A phenylalanine on one of the target's strands sits in the middle of this binding site, with nonpolar side chains beside it and arginines and aspartates around the rim. The target is a nucleotidyltransferase family protein from the Rhizobium/Agrobacterium group, and the binder is a helical miniprotein of 63 residues.

Target sequence: MTRRLGETSVSTATLDRLVTKRAAKHLREFGREVTAQFGDRVTSIKLFGSRARGDARRDSDYDVVVFIDSTDSRRSIDHVLSDLAYPHIVAGIDIQPFSVPLNFLERPDSPSLAVRVRREGVELL

Starting binder: DEEEEIERELKSLFKAFMRAVSSGDEERGRIIGYQILEELKKFPDNNALYDLYADVIKSYLFN

Backbone model:
């Protein structure tokens, strides 16, 4: 994200190198829908897995993780994410979303996970 | 190849796990969740996605 939008261009360019233009459009739309639903509580939305590595099979899911600071139950959050993903799935972009509480990554027993999440995940927005 | 096959199986199981817990089918969610956790023990060098799977599953099963 480097131009006059700052940081968005870098993240967009990285996603565009890993997935088709059509898939990138759907993923960004999903990311915007998630942000519209949860607002500033969403800190990051990242693609993981074989799609993020660039070695996915044709039928591979798009593993999308929503990092969120929310008091809502994980079940309630994940239900909303599933509903938001459904139209993209119908359009052929099989988004498999789930939520991770932000404080989870900051626990003493997961510091190496937080580093790997930042390194391995590809921002949607 | 063999690694791709294992990854496909884990992703399919995780999808089924999430569907079970979101529908309130706690017994099926427990069965699938434990299956995934056992399978993940076979990977000595898990990537971040698989570690996130494990943590989500533990959150549903034990909280």

Every structure and binding outcome here is predicted by computation, and none is measured.

That central phenylalanine is the target's F98. The binder surrounds it with F14 from helix 1 and L49, L52, Y53 and V56 from helix 3. Nearby, binder E7, K11 and D51 form salt bridges with target R53, D63 and R116, respectively. Each candidate is built from the running best and compared with it.

The first candidate, S22H with E26D, likely disfavors complex formation by a wide margin. Binder S22 in helix 1 and E26 in helix 2 only graze target R75 beforehand, and the variant has no reliable pose. Either change could be responsible.

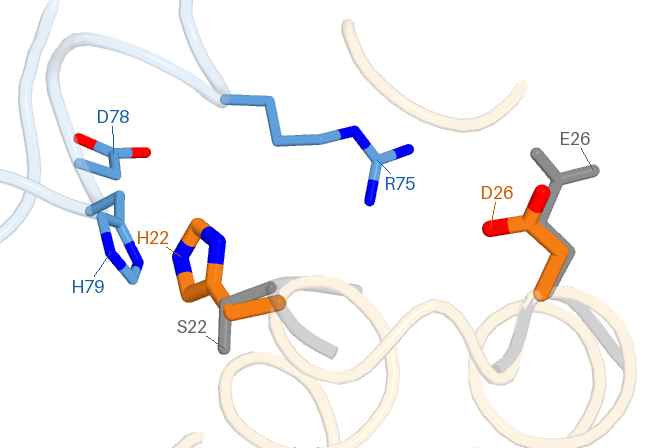
S22H and E26D are laid onto the earlier pose near target R75, D78 and H79, with old side chains gray, new ones orange and target residues blue. Throughout, dashed lines are the polar contacts of just the one model drawn; the description keeps to bonds found in a majority of the models.

For Y60F, the model reports severely impaired binding. Binder Y60, in helix 3, rests against target R74 and R75 and hydrogen-bonds to D78. Phenylalanine keeps the ring but lacks the hydroxyl, and no convincing pose emerges, which suggests that this polar link helps seat the starting design.

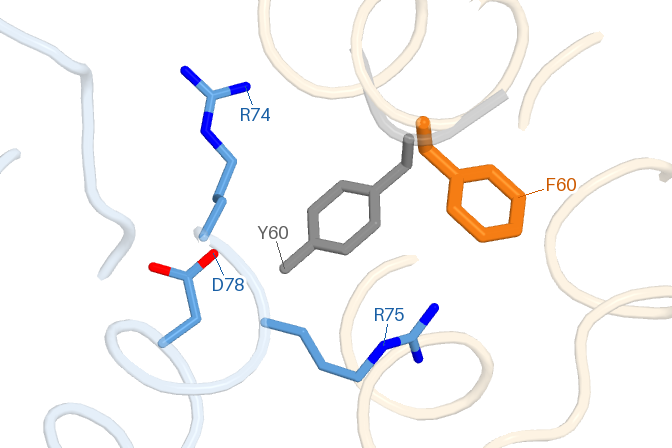
Y60F is overlaid on the earlier pose beside target R74, R75 and D78.

With S22H alone, the binder is predicted to grip the target far less tightly. Its placement is again uncertain, so histidine is enough to produce the kind of loss seen in the first candidate. Serine's faint contact with target R75 explains little, though a bulky ring may not fit where it sits.

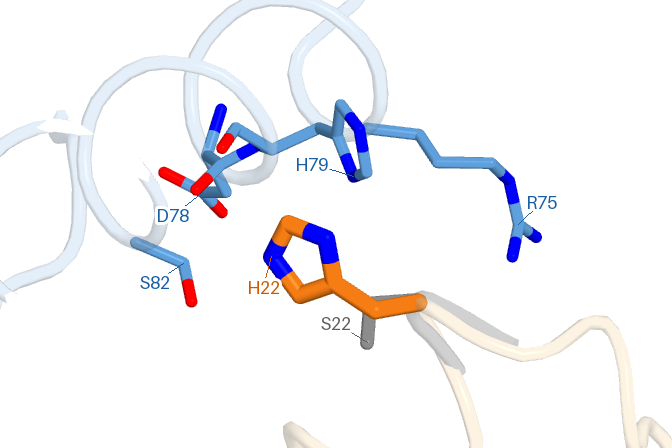
S22H is superimposed on the earlier pose near target R75, D78, H79 and S82.

Versus the running best, the R8E and E26D variant is probably the stronger binder. Binder R8, in helix 1, puts a positive charge close to target R57; glutamate instead lies against R57 and hydrogen-bonds to target S60. Binder D26 turns a glancing contact with target R75 into a salt bridge. Both changes plausibly suit the arginine-rich rim, and they are carried forward together.

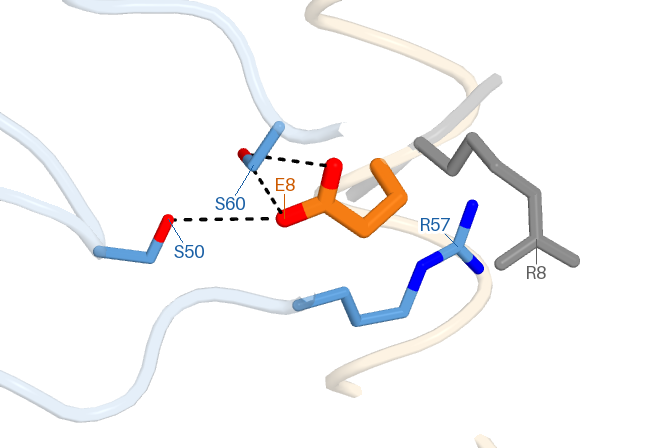
R8E is shown with target S50, R57 and S60.

The A48V variant shows poorer predicted binding. Binder A48, in helix 3, nestles among target F48, R116 and V117 and makes a backbone hydrogen bond with E120. Valine still touches F48, R116 and E120 but loses both that bond and V117. Its branched side chain may hold the helix slightly away.

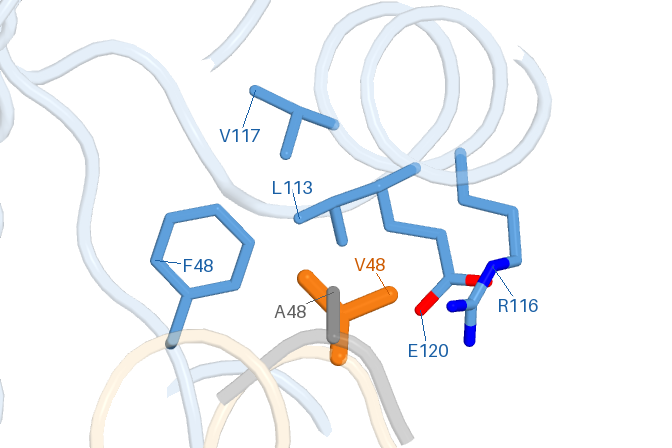
A48V is shown among target F48, L113, R116, V117 and E120.

N47D with V56M likely disfavors complex formation strongly. In the binder's loop, N47 only brushes the target, whereas D47 pairs with target R53 while approaching the like-charged E120. In helix 3, M56 meets target R74 and F98 just as valine does. Elsewhere, binder E8 and V21 lose their hydrogen bonds and A48 loses target V117, hinting at a shift that cannot be assigned to either change.

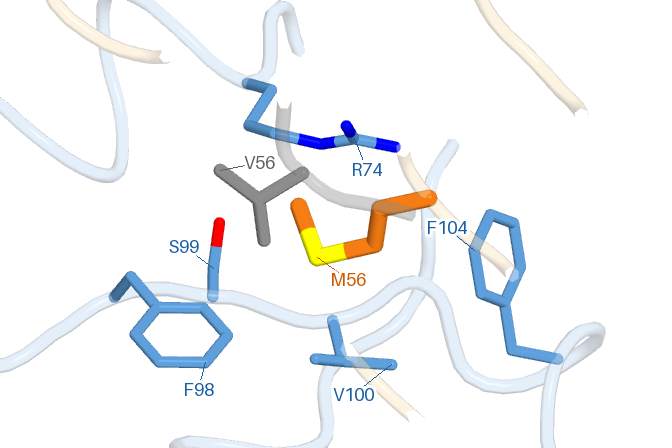
V56M is shown with target R74, F98, V100 and F104.

Model output for E7D, K11E and Y60F together indicates greatly impaired binding. In helix 1 of the running best, E7 pairs with target R53, while K11 pairs with target D63 and hydrogen-bonds to S50 and S60. The candidate shortens one side chain, reverses the other's charge and again removes the binder's Y60 hydroxyl. With no dependable pose, their effects cannot be separated.

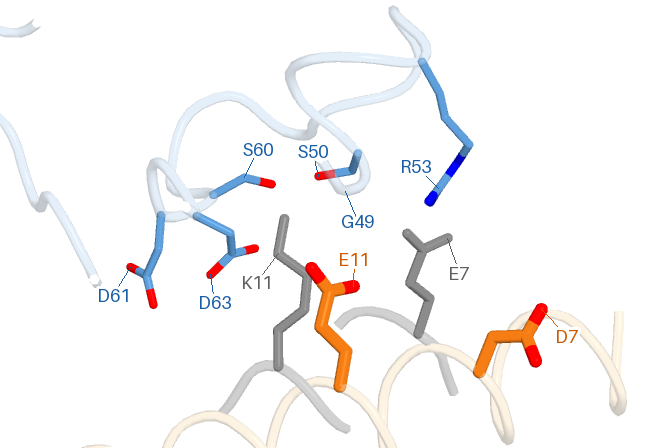
E7D and K11E are shown near target S50, R53, S60, D61 and D63.

The K11E form of the binder is expected to hold the target much less tightly. This change alone leaves the model unable to place the binder with confidence. The probable cause is a negative charge facing target D63, where lysine supplies a positive partner.

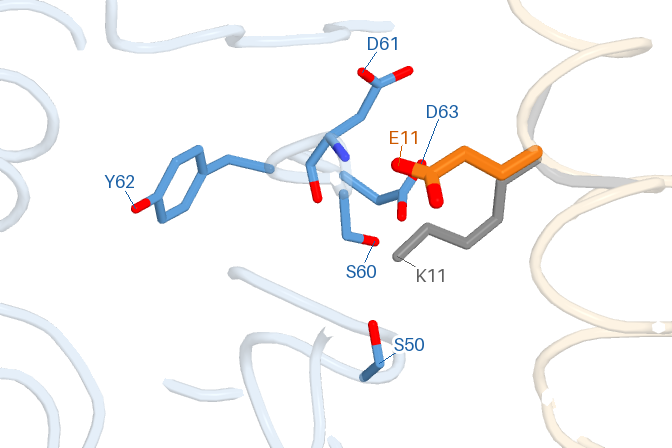
K11E is laid onto the earlier pose beside target S50, S60, D61 and D63.

Against the running best, the E8S, F14Y and Y53L variant is probably a far weaker binder. It shortens the side chain touching target R57 and alters two aromatics on target F98: binder F14 gains a hydroxyl, and Y53 loses its ring and the hydroxyl that bonds to target D63. No clear pose results, and the loss belongs to the group.

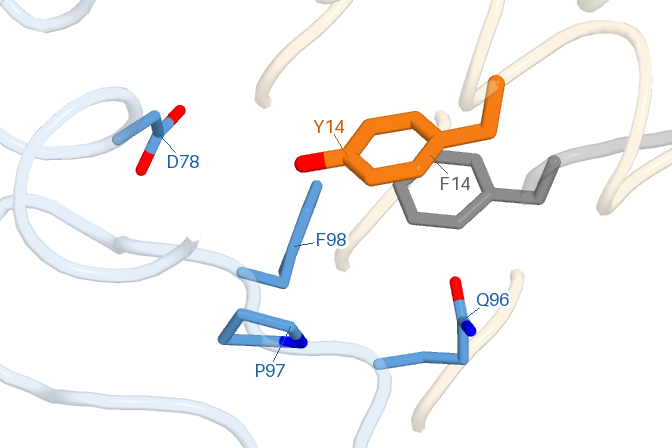
F14Y is shown with target D78, Q96, P97 and F98.

The N46H, D55E and S59D variant shows better binding in the prediction. In helix 3, binder D55 and S59 both contact target R74, with D55 also touching F104. Their replacements both lie against F104 and form salt bridges with target R107. In the loop, H46 gives up asparagine's backbone hydrogen bond to target R116.

Elsewhere, binder E4 gains a salt bridge to target R57, K11 gains one to D61, and L52 reaches L113, while binder E8, K15 and Y53 lose polar links. Engaging R107 may drive the gain, but no change is isolated. All three enter the running best.

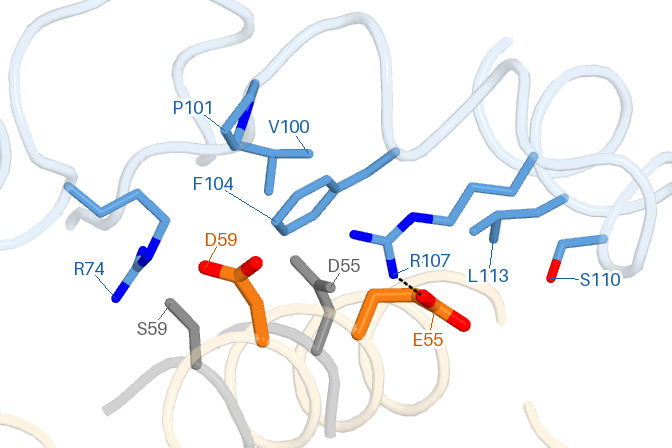
D55E and S59D are shown with target R74, F104 and R107.

K11F, E55D and Y60W together likely weigh heavily against complex formation. The binder adopts a different pose, in which F11 trades lysine's salt bridges for packing on target F48, D63, F98 and L113. Binder D55 has no lasting contact, and W60 leans on target R75, which Y60 by now only skims. The new packing apparently cannot make up for the lost charge pairs.

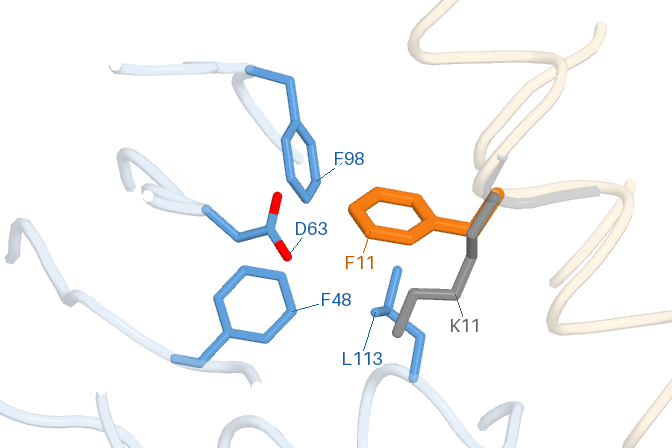
K11F is shown near target F48, D63, F98 and L113, with the old binder laid onto the new pose.

For N47D alone, the model predicts improved binding. Binder D47 again replaces faint contacts with a salt bridge to target R53. This seems to outweigh the nearby negative charge of target E120 and some packing lost by binder A48 and D51. The change is kept. It also casts suspicion on V56M in the earlier pairing, although the surrounding sequence differs.

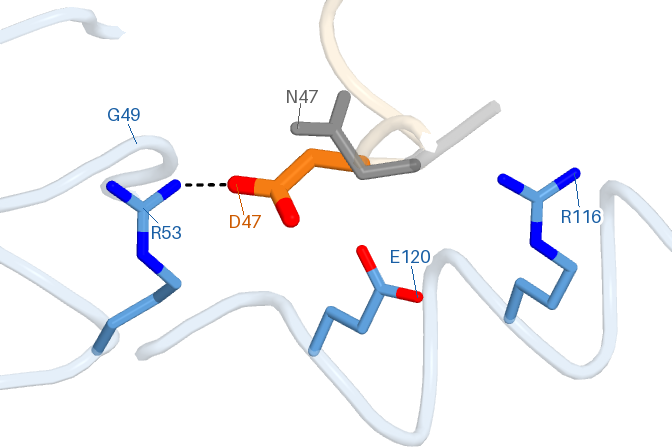
N47D is shown with target R53, R116 and E120.

With K11E and V56M, the binder's modelled grip on the target is looser. Binder E11 loses the salt bridges to target D61 and D63 and sits near D63's like charge. M56 extends to target V100 and P101, and binder D59 gains a salt bridge to target R74. The contacts do not settle why this loss is milder than that of K11E alone earlier.

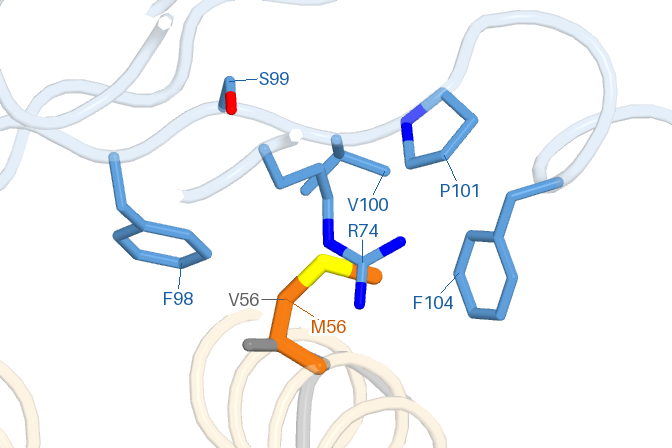
V56M is shown beside target R74, F98, V100 and P101.

Compared with the running best, the L52M and V56M variant is probably the weaker binder. Binder M52 keeps leucine's partners: target F48, V65, F67, F98, V100, L113 and V117. M56 adds target V100, P101 and F104, and binder D59 again pairs with target R74. These contacts do not explain the decline, though flexible methionines may cost more to fix in place.

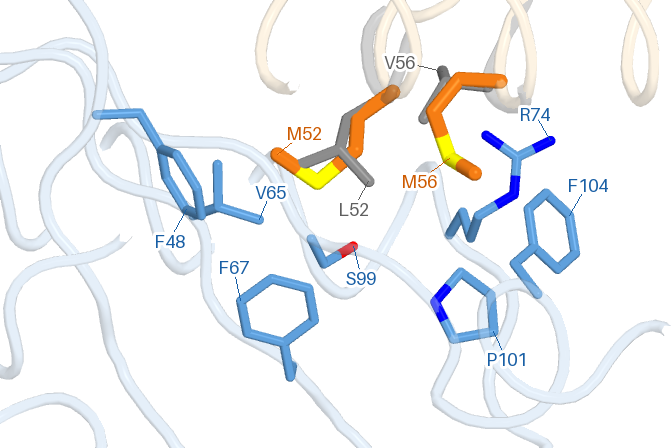
L52M and V56M are shown among target F48, V65, F67, R74, P101 and F104.

The K11Y, S23Y and H46Q variant shows much poorer computed binding. It removes the lysine paired with target D61 and D63, enlarges a helix 1 serine with no stable contact, and replaces the histidine that now has a backbone hydrogen bond to target R116. The pose is unresolved. Losing K11 is a plausible cause, though not isolated here.

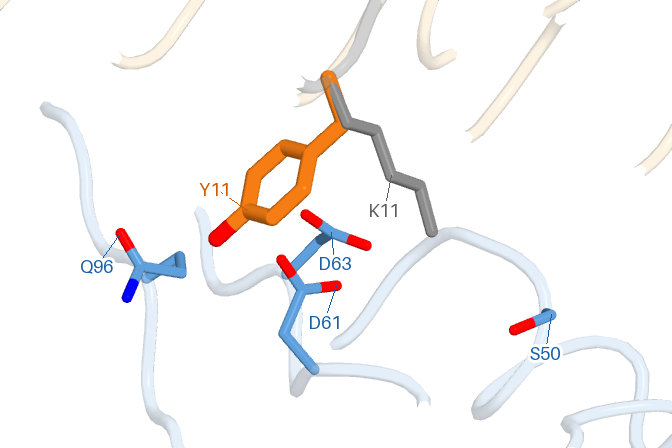
K11Y is overlaid on the earlier pose near target S50, D61, D63 and Q96.

K11D likely disfavors complex formation sharply. Aspartate forfeits lysine's salt bridges to target D61 and D63 and brings a like charge close to D63. Binder E8 and D59 gain salt bridges to target R57 and R74, respectively, but these apparently cannot compensate.

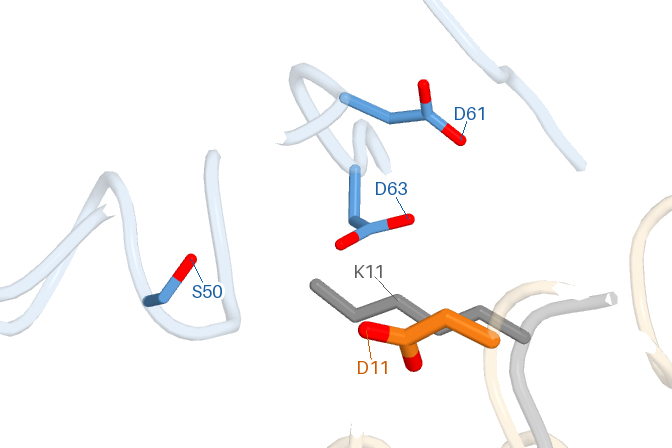
K11D is shown beside target S50, D61 and D63.

The overall best design carries R8E, E26D, N46H, N47D, D55E and S59D. It is predicted to bind far better than the starting design, with a confidently modelled interface.

Final binder: DEEEEIEEELKSLFKAFMRAVSSGDDERGRIIGYQILEELKKFPDHDALYDLYAEVIKDYLFN

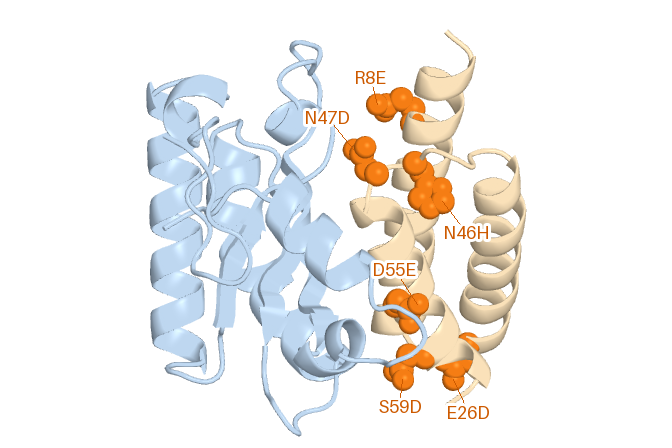
The whole final complex shows the target in pale blue and the binder in pale orange, with side chains that differ from the start as orange spheres.

For this target, the predictions favor a nonpolar core of binder F14, L49, L52, Y53 and V56 around target F98, anchored by lysine at position 11 facing target D61 and D63. Every candidate replacing that lysine fares worse, whether with an acid or an aromatic. The predictions also prefer small residues at binder positions 22 and 48, and tyrosine over phenylalanine at 60, though that comparison rests on the starting design. Methionine at 56, tried only alongside other changes, never features in an improvement despite its greater reach.

Around the rim, the predictions favor acidic binder side chains facing target arginines: E4 toward R57, E7 and D47 toward R53, D51 toward R116, and E55 toward R107. Of these, only D47 is tested in isolation. The modelled results argue against a positive charge beside target R57, a negative charge beside target D63, and added bulk where a small residue already fits.